# Designing a minibinder against a putative collagen-binding domain-containing protein

The surface this binder covers is a set of strands rich in aromatic and aliphatic side chains, bordered by loops that offer backbone hydrogen bonds and charged groups. It belongs to a putative collagen-binding domain-containing protein from Bacteroidota. The binder, 63 residues long, lays two helices across it.

Target sequence: MASHKWYEWHPNGDVILGAGQGESLKTAVTTKSGDMALVYFSDNSDGRVKNVLNKDAKAYWFYPRNGKKEEVPSFKENELKTLMPPLNWEDAILVLH

Starting binder: QSSSASEAEVRARAARYLMGFANLIVAKIESSDDDDDDDDDDEEFRKASREFRKNIRAALKQR

Folding the sequences together gives this model.
């Protein structure tokens, strides 16, 4: 059956490590199934992101303002990377899938 | 005491707002292969995005 997929999301602070200074809010959610993660970056400061999904994950920056995407190198399972969002964006969401 | 919300509380609120936007983000990503953001259907996404960002900024002011 080709029904659309509706994901159930939960807060997951394990995805974002050391969420920066107080004004540099970063927060993360993962699907209940553990197959996707979103990390919100409220500004351009970098963040330490861990792939807590049970798989290697492709990654994109997603611009909430207009839906623009920029490709990010993939994360191996459990890989930790320091990432900085695109400089011209007001905020950004890192998508792991 | 008139303290702001803790960092943990602000992150939790932001996560809840992100959860409310998440499926629209996924739908946009899954439907966006080329130039599919030039229709009126984007208006609903843009409204949801503005509400999300508005709520985030409000949460940041409460710390």
């Amino acid at each position: 059956m080709a029904s659309h997929k509706w994901y159930e999301w939960h807060p997951n602070g394990d995805v974002i490590l050391g969420a920066g200074q107080g004004e540099s809010l970063k927060t993360a959610v993962t699907t209940k199934s553990g197959d996707m993660a979103l990390v919100y970056f409220s500004d351009n400061s970098d963040g330490r992101v861990k792939n807590v999904l049970n798989k290697d994950a492709k990654a994109y920056w997603f611009y909430p303002r207009n839906g623009k995407k920029e490709e990010v190198p993939s994360f191996k399972e459990n890989e930790l990377k320091t990432l900085m969002p695109p400089l011209n964006w007001e905020d950004a969401i890192l998508v792991l899938h | 005491q008139s303290s702001s919300a803790s960092e943990a509380e602000v992150r939790a609120r932001a996560a809840r707002y992100l959860m409310g936007f998440a499926n629209l983000i996924v739908a946009k990503i899954e439907s966006s292969d080329d130039d599919d953001d030039d229709d009126d259907d984007d208006e609903e996404f843009r409204k949801a995005s503005r509400e999300f960002r508005k709520n985030i900024r409000a949460a940041l002011k409460q710390r």

All structures and binding outcomes here are computed, with no experiment behind them. Each variant adds mutations to the parent sequence, meaning the best binder so far, and is compared with it.

## A14G and S49R

Do A14G and S49R reduce the binder's affinity? No, predicted affinity increases, and this variant becomes the parent sequence. On the second helix, Ser49 hydrogen-bonds to the backbone of target Pro64. Arg49 instead lies against target Pro64 and Arg65 and forms a salt bridge with Glu90, which may offset the like charge of Arg65. On the first helix, Gly14 gives up most of alanine's contact with target Thr27. Either mutation could account for the gain.

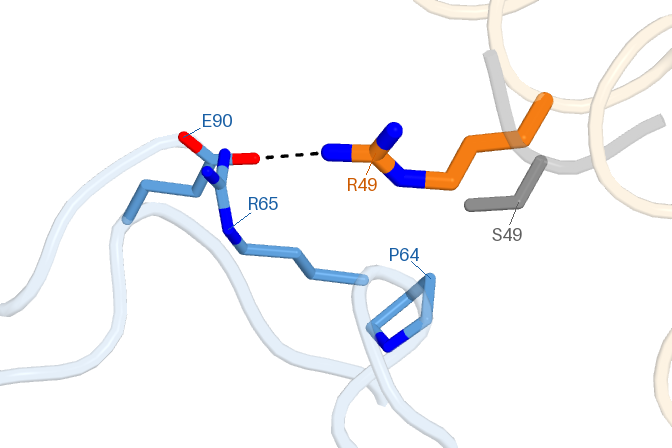
S49R beside target Pro64, Arg65 and Glu90, with the old side chain gray, the new one orange and target residues blue. In every panel, a dashed line is a polar contact in that particular model; the discussion ignores those that don't recur across predictions.

## N23Y, F45M, F52H and R53I

If my budget covers only improvements, does N23Y with F45M, F52H and R53I qualify? It doesn't; predicted binding falls sharply. Binder Asn23's hydrogen bonds to target Tyr7 and Trp9 disappear, as does the phenylalanines' packing against target Phe62, Pro64 and Tyr40. Ile53 reaches target Pro64 and Arg65 but cannot replace arginine's salt bridges to Glu90 and Asp91.

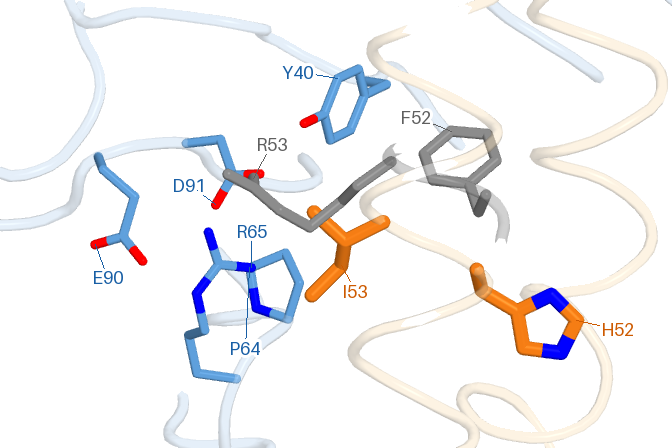
R53I and F52H with target Tyr40, Pro64, Arg65, Glu90 and Asp91.

## R11Q, A27V, L60H and R63Q

Do R11Q, A27V, L60H and R63Q make a better binder? No, a worse one is predicted. Gln11 loses arginine's hydrogen bonds to the target backbone at Ile16 and Lys26, and Gln63 loses those at Gly22 and Ser24. His60 adds bonds to target Gly22 and Glu23, and Val27 meets target His4, apparently without making up the difference.

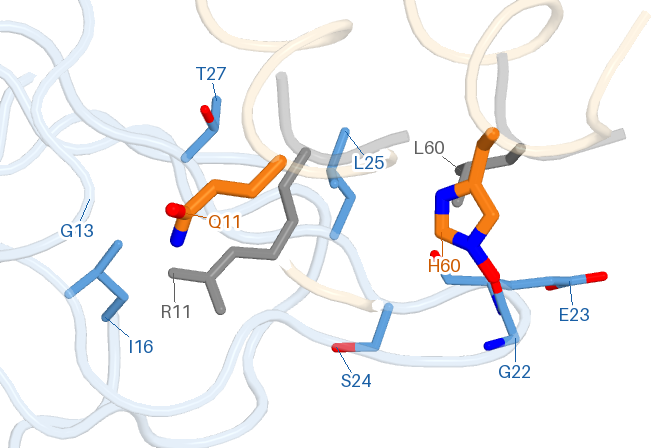
R11Q and L60H with target residues including Ile16, Gly22, Glu23 and Leu25.

## A15I, I25T, F52M and L60E

After A15I, I25T, F52M and L60E, does the binder attach better? No, it is predicted to attach far less well, with no reliable placement. In the parent sequence, these positions cover target Pro11, Phe62, Ile93, Tyr40 and Leu25. Crowding at position 15 and added polarity against hydrophobic surface are both plausible causes.

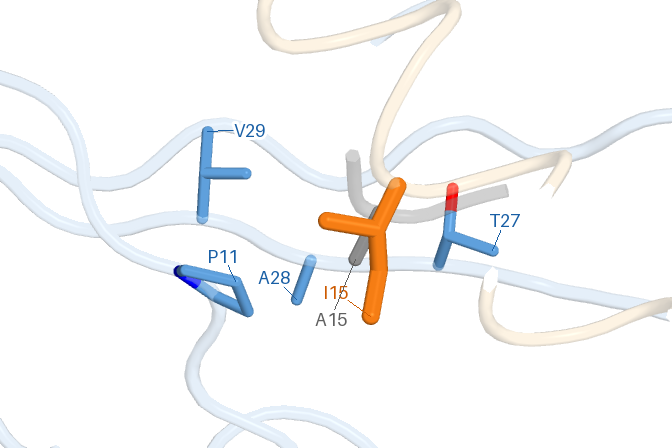
A15I with target Pro11, Thr27, Ala28 and Val29.

## A15P and L60F

Do A15P and L60F disrupt association with the target? Yes, modelled association weakens. Pro15 still touches target Pro11, but binder positions 11 and 15 lose their backbone hydrogen bonds to target Thr27, perhaps because a residue larger than alanine disturbs this close approach. Phe60 keeps leucine's contact with target Leu25 and adds Lys26 and Ser42.

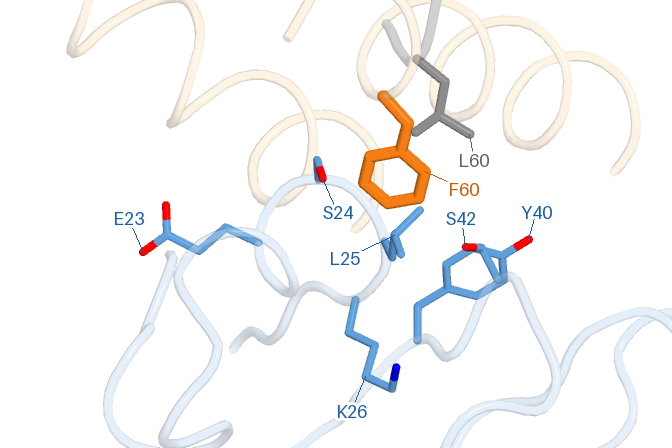
L60F with target residues including Leu25, Lys26 and Ser42.

## A22L and V26Y

Do A22L and V26Y make the binder stickier? No, it is expected to be much less sticky, and no convincing complex emerges. Binder Ala22 and Val26 both rest against target Trp9, with Val26 also touching Tyr7. Larger side chains may lack room against these rings.

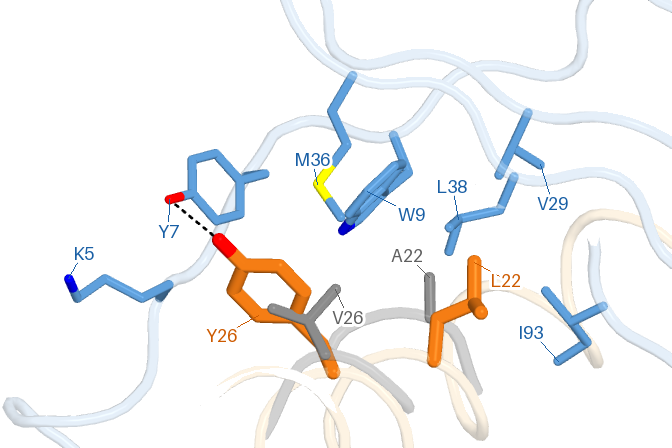
V26Y and A22L with target residues including Tyr7, Trp9 and Met36.

## G14H, A27L, E30S and R53Q

Do G14H, A27L, E30S and R53Q reduce affinity? Yes, predicted affinity drops steeply. His14 gains a hydrogen bond to target Thr27 and Leu27 reaches target His4, while Ser30 loses only glancing contacts. Gln53 trades the salt bridges to target Glu90 and Asp91 for a hydrogen bond to Asp91. The missing charge may matter, as may binder Arg11's lost backbone bond to target Thr27.

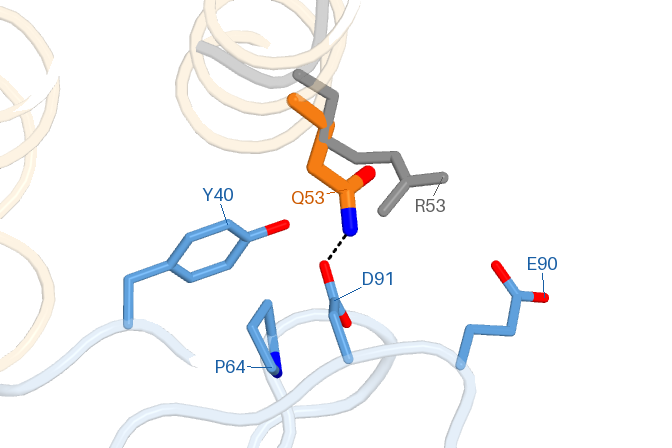
R53Q with target Tyr40, Pro64, Glu90 and Asp91.

## A15E, N23T, I29T and R49A

Does a variant with A15E, N23T, I29T and R49A earn a place in a budget reserved for gains? It doesn't; computed binding goes down. Glu15, like proline there, loses the backbone bond to target Thr27. Thr23 lets go of target Tyr7 and Trp9, Thr29 keeps target Tyr60 but leaves Phe62 and Lys69, and Ala49 cannot pair with target Glu90.

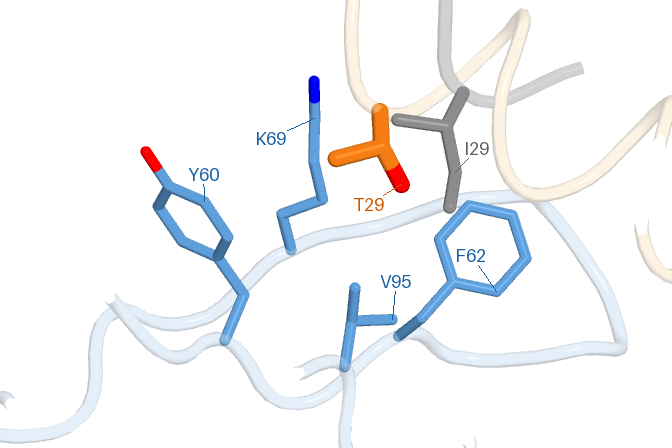
I29T with target Tyr60, Phe62, Lys69 and Val95.

## N23W and V26D

Is the binder better with N23W and V26D? No, it is predicted to be far worse, and its position on the target becomes uncertain. Tryptophan probably cannot reproduce the small asparagine amide's bonds to target Tyr7 and Trp9, while aspartate puts a charge where valine meets those same aromatic residues.

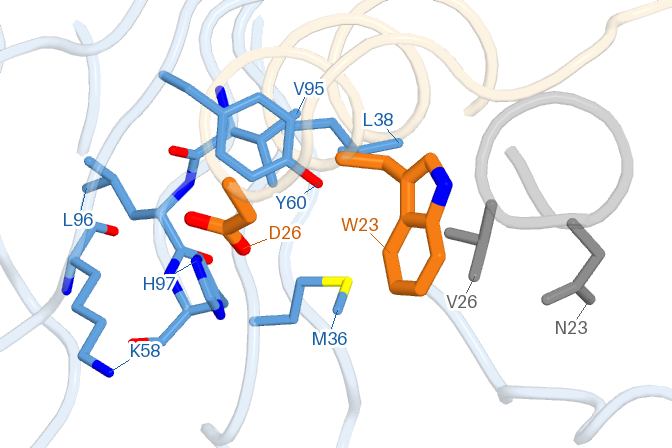
V26D and N23W, overlaid on the parent sequence's pose, with target residues including Met36, Leu38, Tyr60 and Val95.

## L18F and A22S

Could you say whether the binder attaches better after L18F and A22S? It attaches less well in the prediction. Phe18 keeps leucine's contacts with target Thr27, Val29 and Tyr40, drops Ala28, and adds Leu38, Val39 and Ile93. Ser22 stays on target Trp9, but binder Ile56 leaves target Tyr40. The larger ring may shift the packing, or the hydroxyl may suit tryptophan's surface poorly.

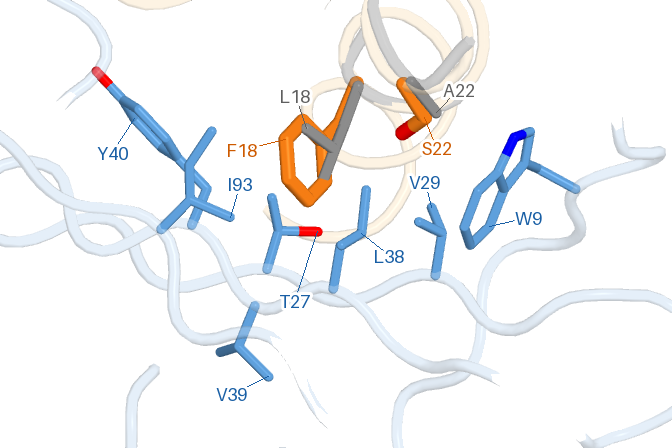
L18F and A22S with target residues including Trp9, Val29, Leu38 and Tyr40.

## L18V and F52G

Is the binder stickier with L18V and F52G? No, it is predicted to be far less sticky, with no dependable bound arrangement. Binder Leu18 and Phe52 converge on target Tyr40 from different helices. Shortening one side chain and removing the other probably hollows out this hydrophobic center.

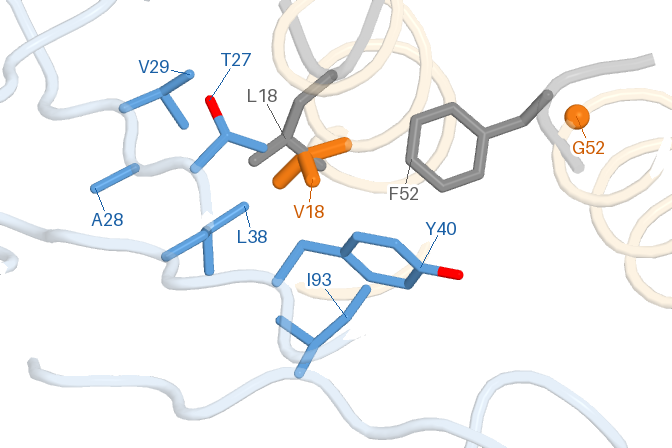
L18V and F52G with target residues including Val29, Leu38 and Tyr40.

## M19A and R63Q

Do M19A and R63Q lower affinity? No, predicted affinity rises, and both mutations enter the parent sequence. Binder Ala19 keeps target Trp9 but gives up methionine's reach to His10, Pro11 and Val29. At the binder's tail, Gln63 loses the hydrogen bonds to target Gly22 and Ser24. These losses do not explain the gain, though they suggest both long side chains are dispensable.

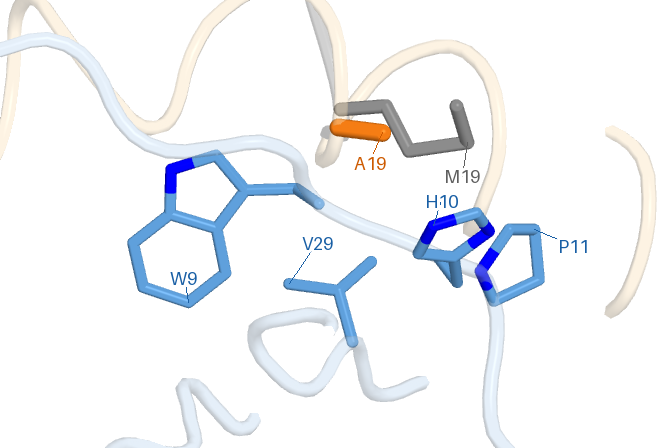
M19A with target Trp9, His10, Pro11 and Val29.

## E7P, L18F, D33E and Q63H

If I can afford only improved variants, does E7P with L18F, D33E and Q63H qualify? It doesn't; predicted binding is much weaker. Phe18 again spreads to target Val39 and Ile93, and binder Ile56 again leaves target Tyr40. Pro7 hardly meets the target but could distort the first helix. Glu33 preserves the salt bridge to target Lys69, and His63 loses only a faint contact.

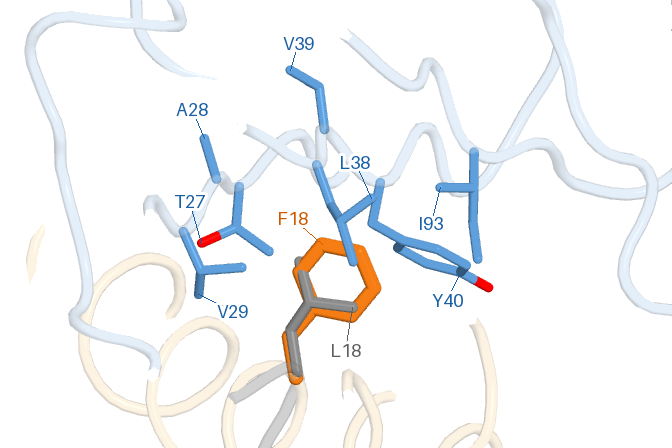
L18F with target residues including Leu38, Val39, Tyr40 and Ile93.

## L18M, E30D, S32T and R53A

Do L18M, E30D, S32T and R53A improve the binder? No, it is modelled as far worse and cannot be placed with confidence. Ala53 removes the charge that pairs with target Glu90 and Asp91, Met18 reshapes a central packing residue, and Asp30 shortens the partner of target Lys5. Binder Ser32 only grazes target Lys69 in the parent sequence. The effects cannot be separated.

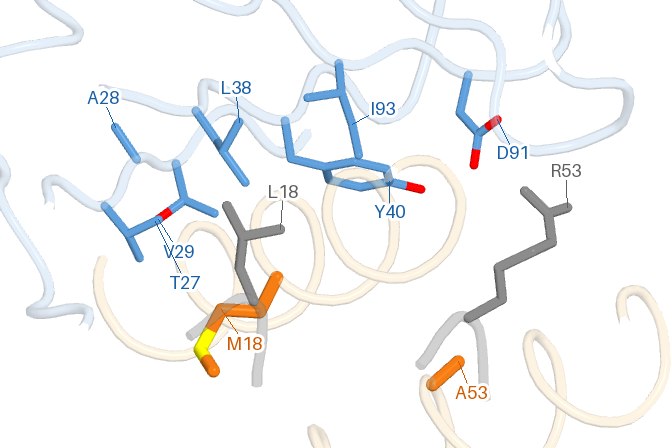
L18M and R53A, overlaid on the parent sequence's pose, with target residues including Leu38, Tyr40 and Asp91.

## A5L, E7A, R11K and D40E

Does the binder attach better after A5L, E7A, R11K and D40E? Yes, it is predicted to attach better, and all four join the parent sequence. Lys11 leaves arginine's contacts with target Leu25 and Lys26 and hydrogen-bonds to the backbone of Gly13, Ile16 and Gly18, whose carbonyls suit an ammonium group. Binder positions 5, 7 and 40 make little or no contact, but could still contribute.

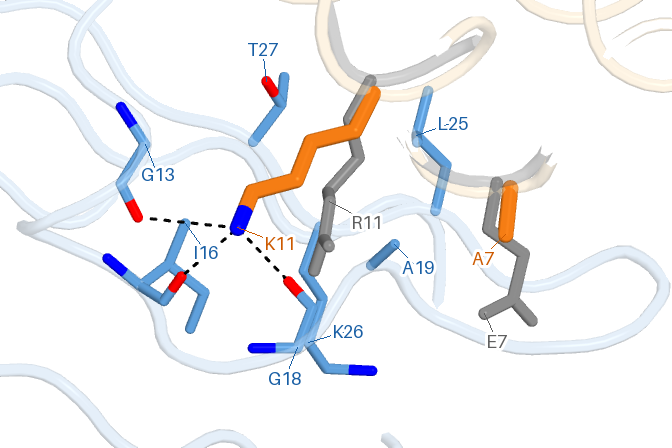
R11K and E7A with target residues including Gly13, Ile16, Gly18 and Ala19.

## K11R and D41V

Do K11R and D41V disrupt association? No, modelled association is about the same, so the parent sequence stays. Arg11 exchanges lysine's bonds to target Gly13, Ile16 and Gly18 for packing against Leu25, keeping the backbone bond to Thr27. Binder position 41 remains off the interface. This cautions against crediting lysine alone for the previous gain.

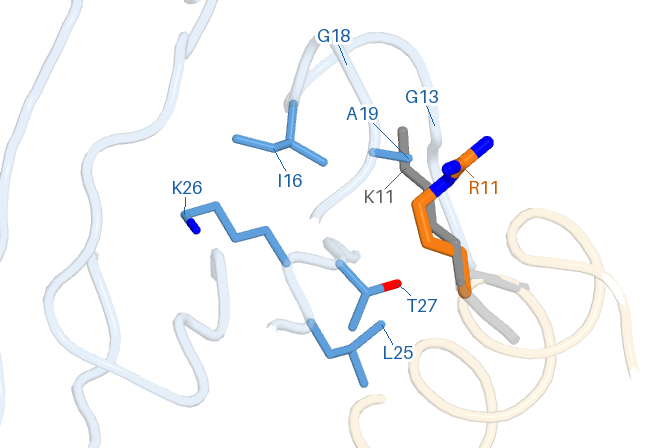
K11R with target residues including Gly13, Ile16, Gly18 and Leu25.

## K11R and A12L

Do K11R and A12L make the binder stickier? No, it is expected to be about equally sticky, and neither is kept. Here Arg11 retains a hydrogen bond to the backbone of target Ile16 while touching Leu25. Leu12 gains contact with target Pro11, and binder Ile25 loses target Leu38. Either basic residue seems workable at position 11.

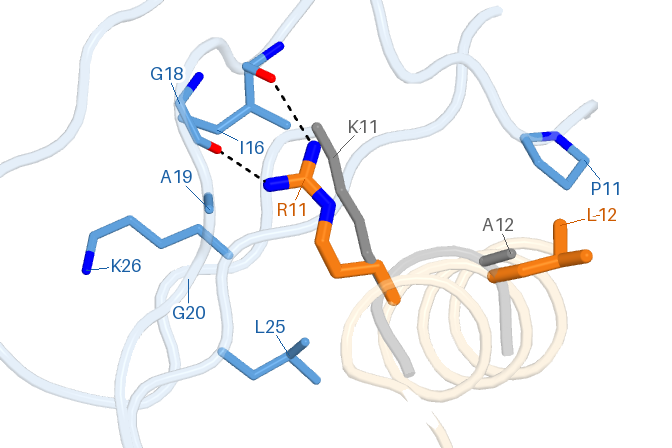
K11R and A12L with target residues including Pro11, Ile16 and Leu25.

## V10M and F52P

Do V10M and F52P reduce affinity? Yes, computed affinity falls greatly, and the binder shifts on the target. Met10 loses valine's contact with target Leu25, Pro52 loses phenylalanine's with target Tyr40, and binder Lys11 turns toward target Glu23. The missing aromatic ring is a likely factor, and proline may also bend the second helix.

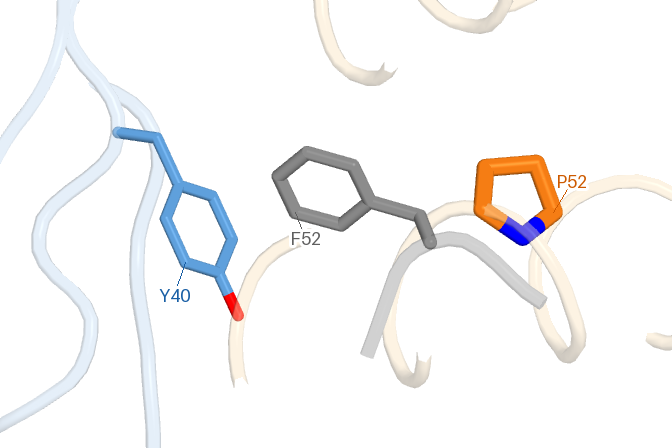
F52P with target Tyr40.

## A22S and L60H

With money only for stronger binders, does A22S with L60H qualify? It doesn't; predicted binding declines. Ser22 still meets target Trp9, and His60 keeps target Leu25 but loses Glu23. Binder Leu18 also leaves target Leu38, and binder Phe45 leaves target Phe62. Both mutations add polarity at largely nonpolar contacts, which may be the cost.

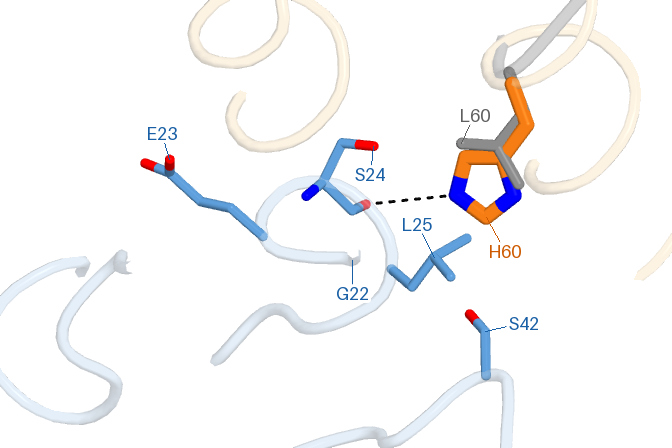
L60H with target Gly22, Glu23, Ser24, Leu25 and Ser42.

## The resulting design

The best design carries A5L, E7A, R11K, A14G, M19A, D40E, S49R and R63Q. It is predicted to bind far better than the starting binder, with a confidently modelled interface.

Final binder: QSSSLSAAEVKARGARYLAGFANLIVAKIESSDDDDDDDEDDEEFRKARREFRKNIRAALKQQ

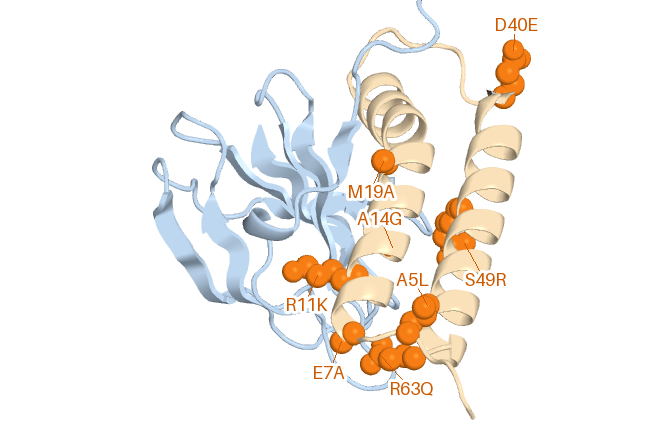
The final complex, with the target pale blue, the binder pale orange and side chains that differ from the start as orange spheres.

## What does this target want from a binder?

Because mutations always come in groups here, preferences at single positions are inferences. On the first helix, the predictions favor leucine at position 18, against target Ala28, Val29, Leu38 and Tyr40. They favor small residues nearby: alanine at 15 beside target Pro11, and alanines at 19 and 22 with valine at 26 around target Trp9. Binder Asn23 supplies hydrogen bonds to target Tyr7 and Trp9, while binder Ile25 and Ile29 cover target Phe62. Position 11 takes lysine or arginine.

On the second helix, the predictions favor phenylalanine at 52 against target Tyr40, and arginines at 49 and 53 facing the acidic patch of target Glu90 and Asp91. Binder Phe45 adds packing against target Phe62 and Pro64, and binder Ile56 and Leu60 cover target Leu25.

The predictions disfavor variants that enlarge positions 15 or 22, replace binder Leu18, Asn23 or Phe52, remove the charge at 53, or put polar side chains at 25, 26, 29 or 60. They also give no reason to pursue extra contacts for their own sake, since variants with Phe18 touch more of the target at that position yet are expected to bind less well.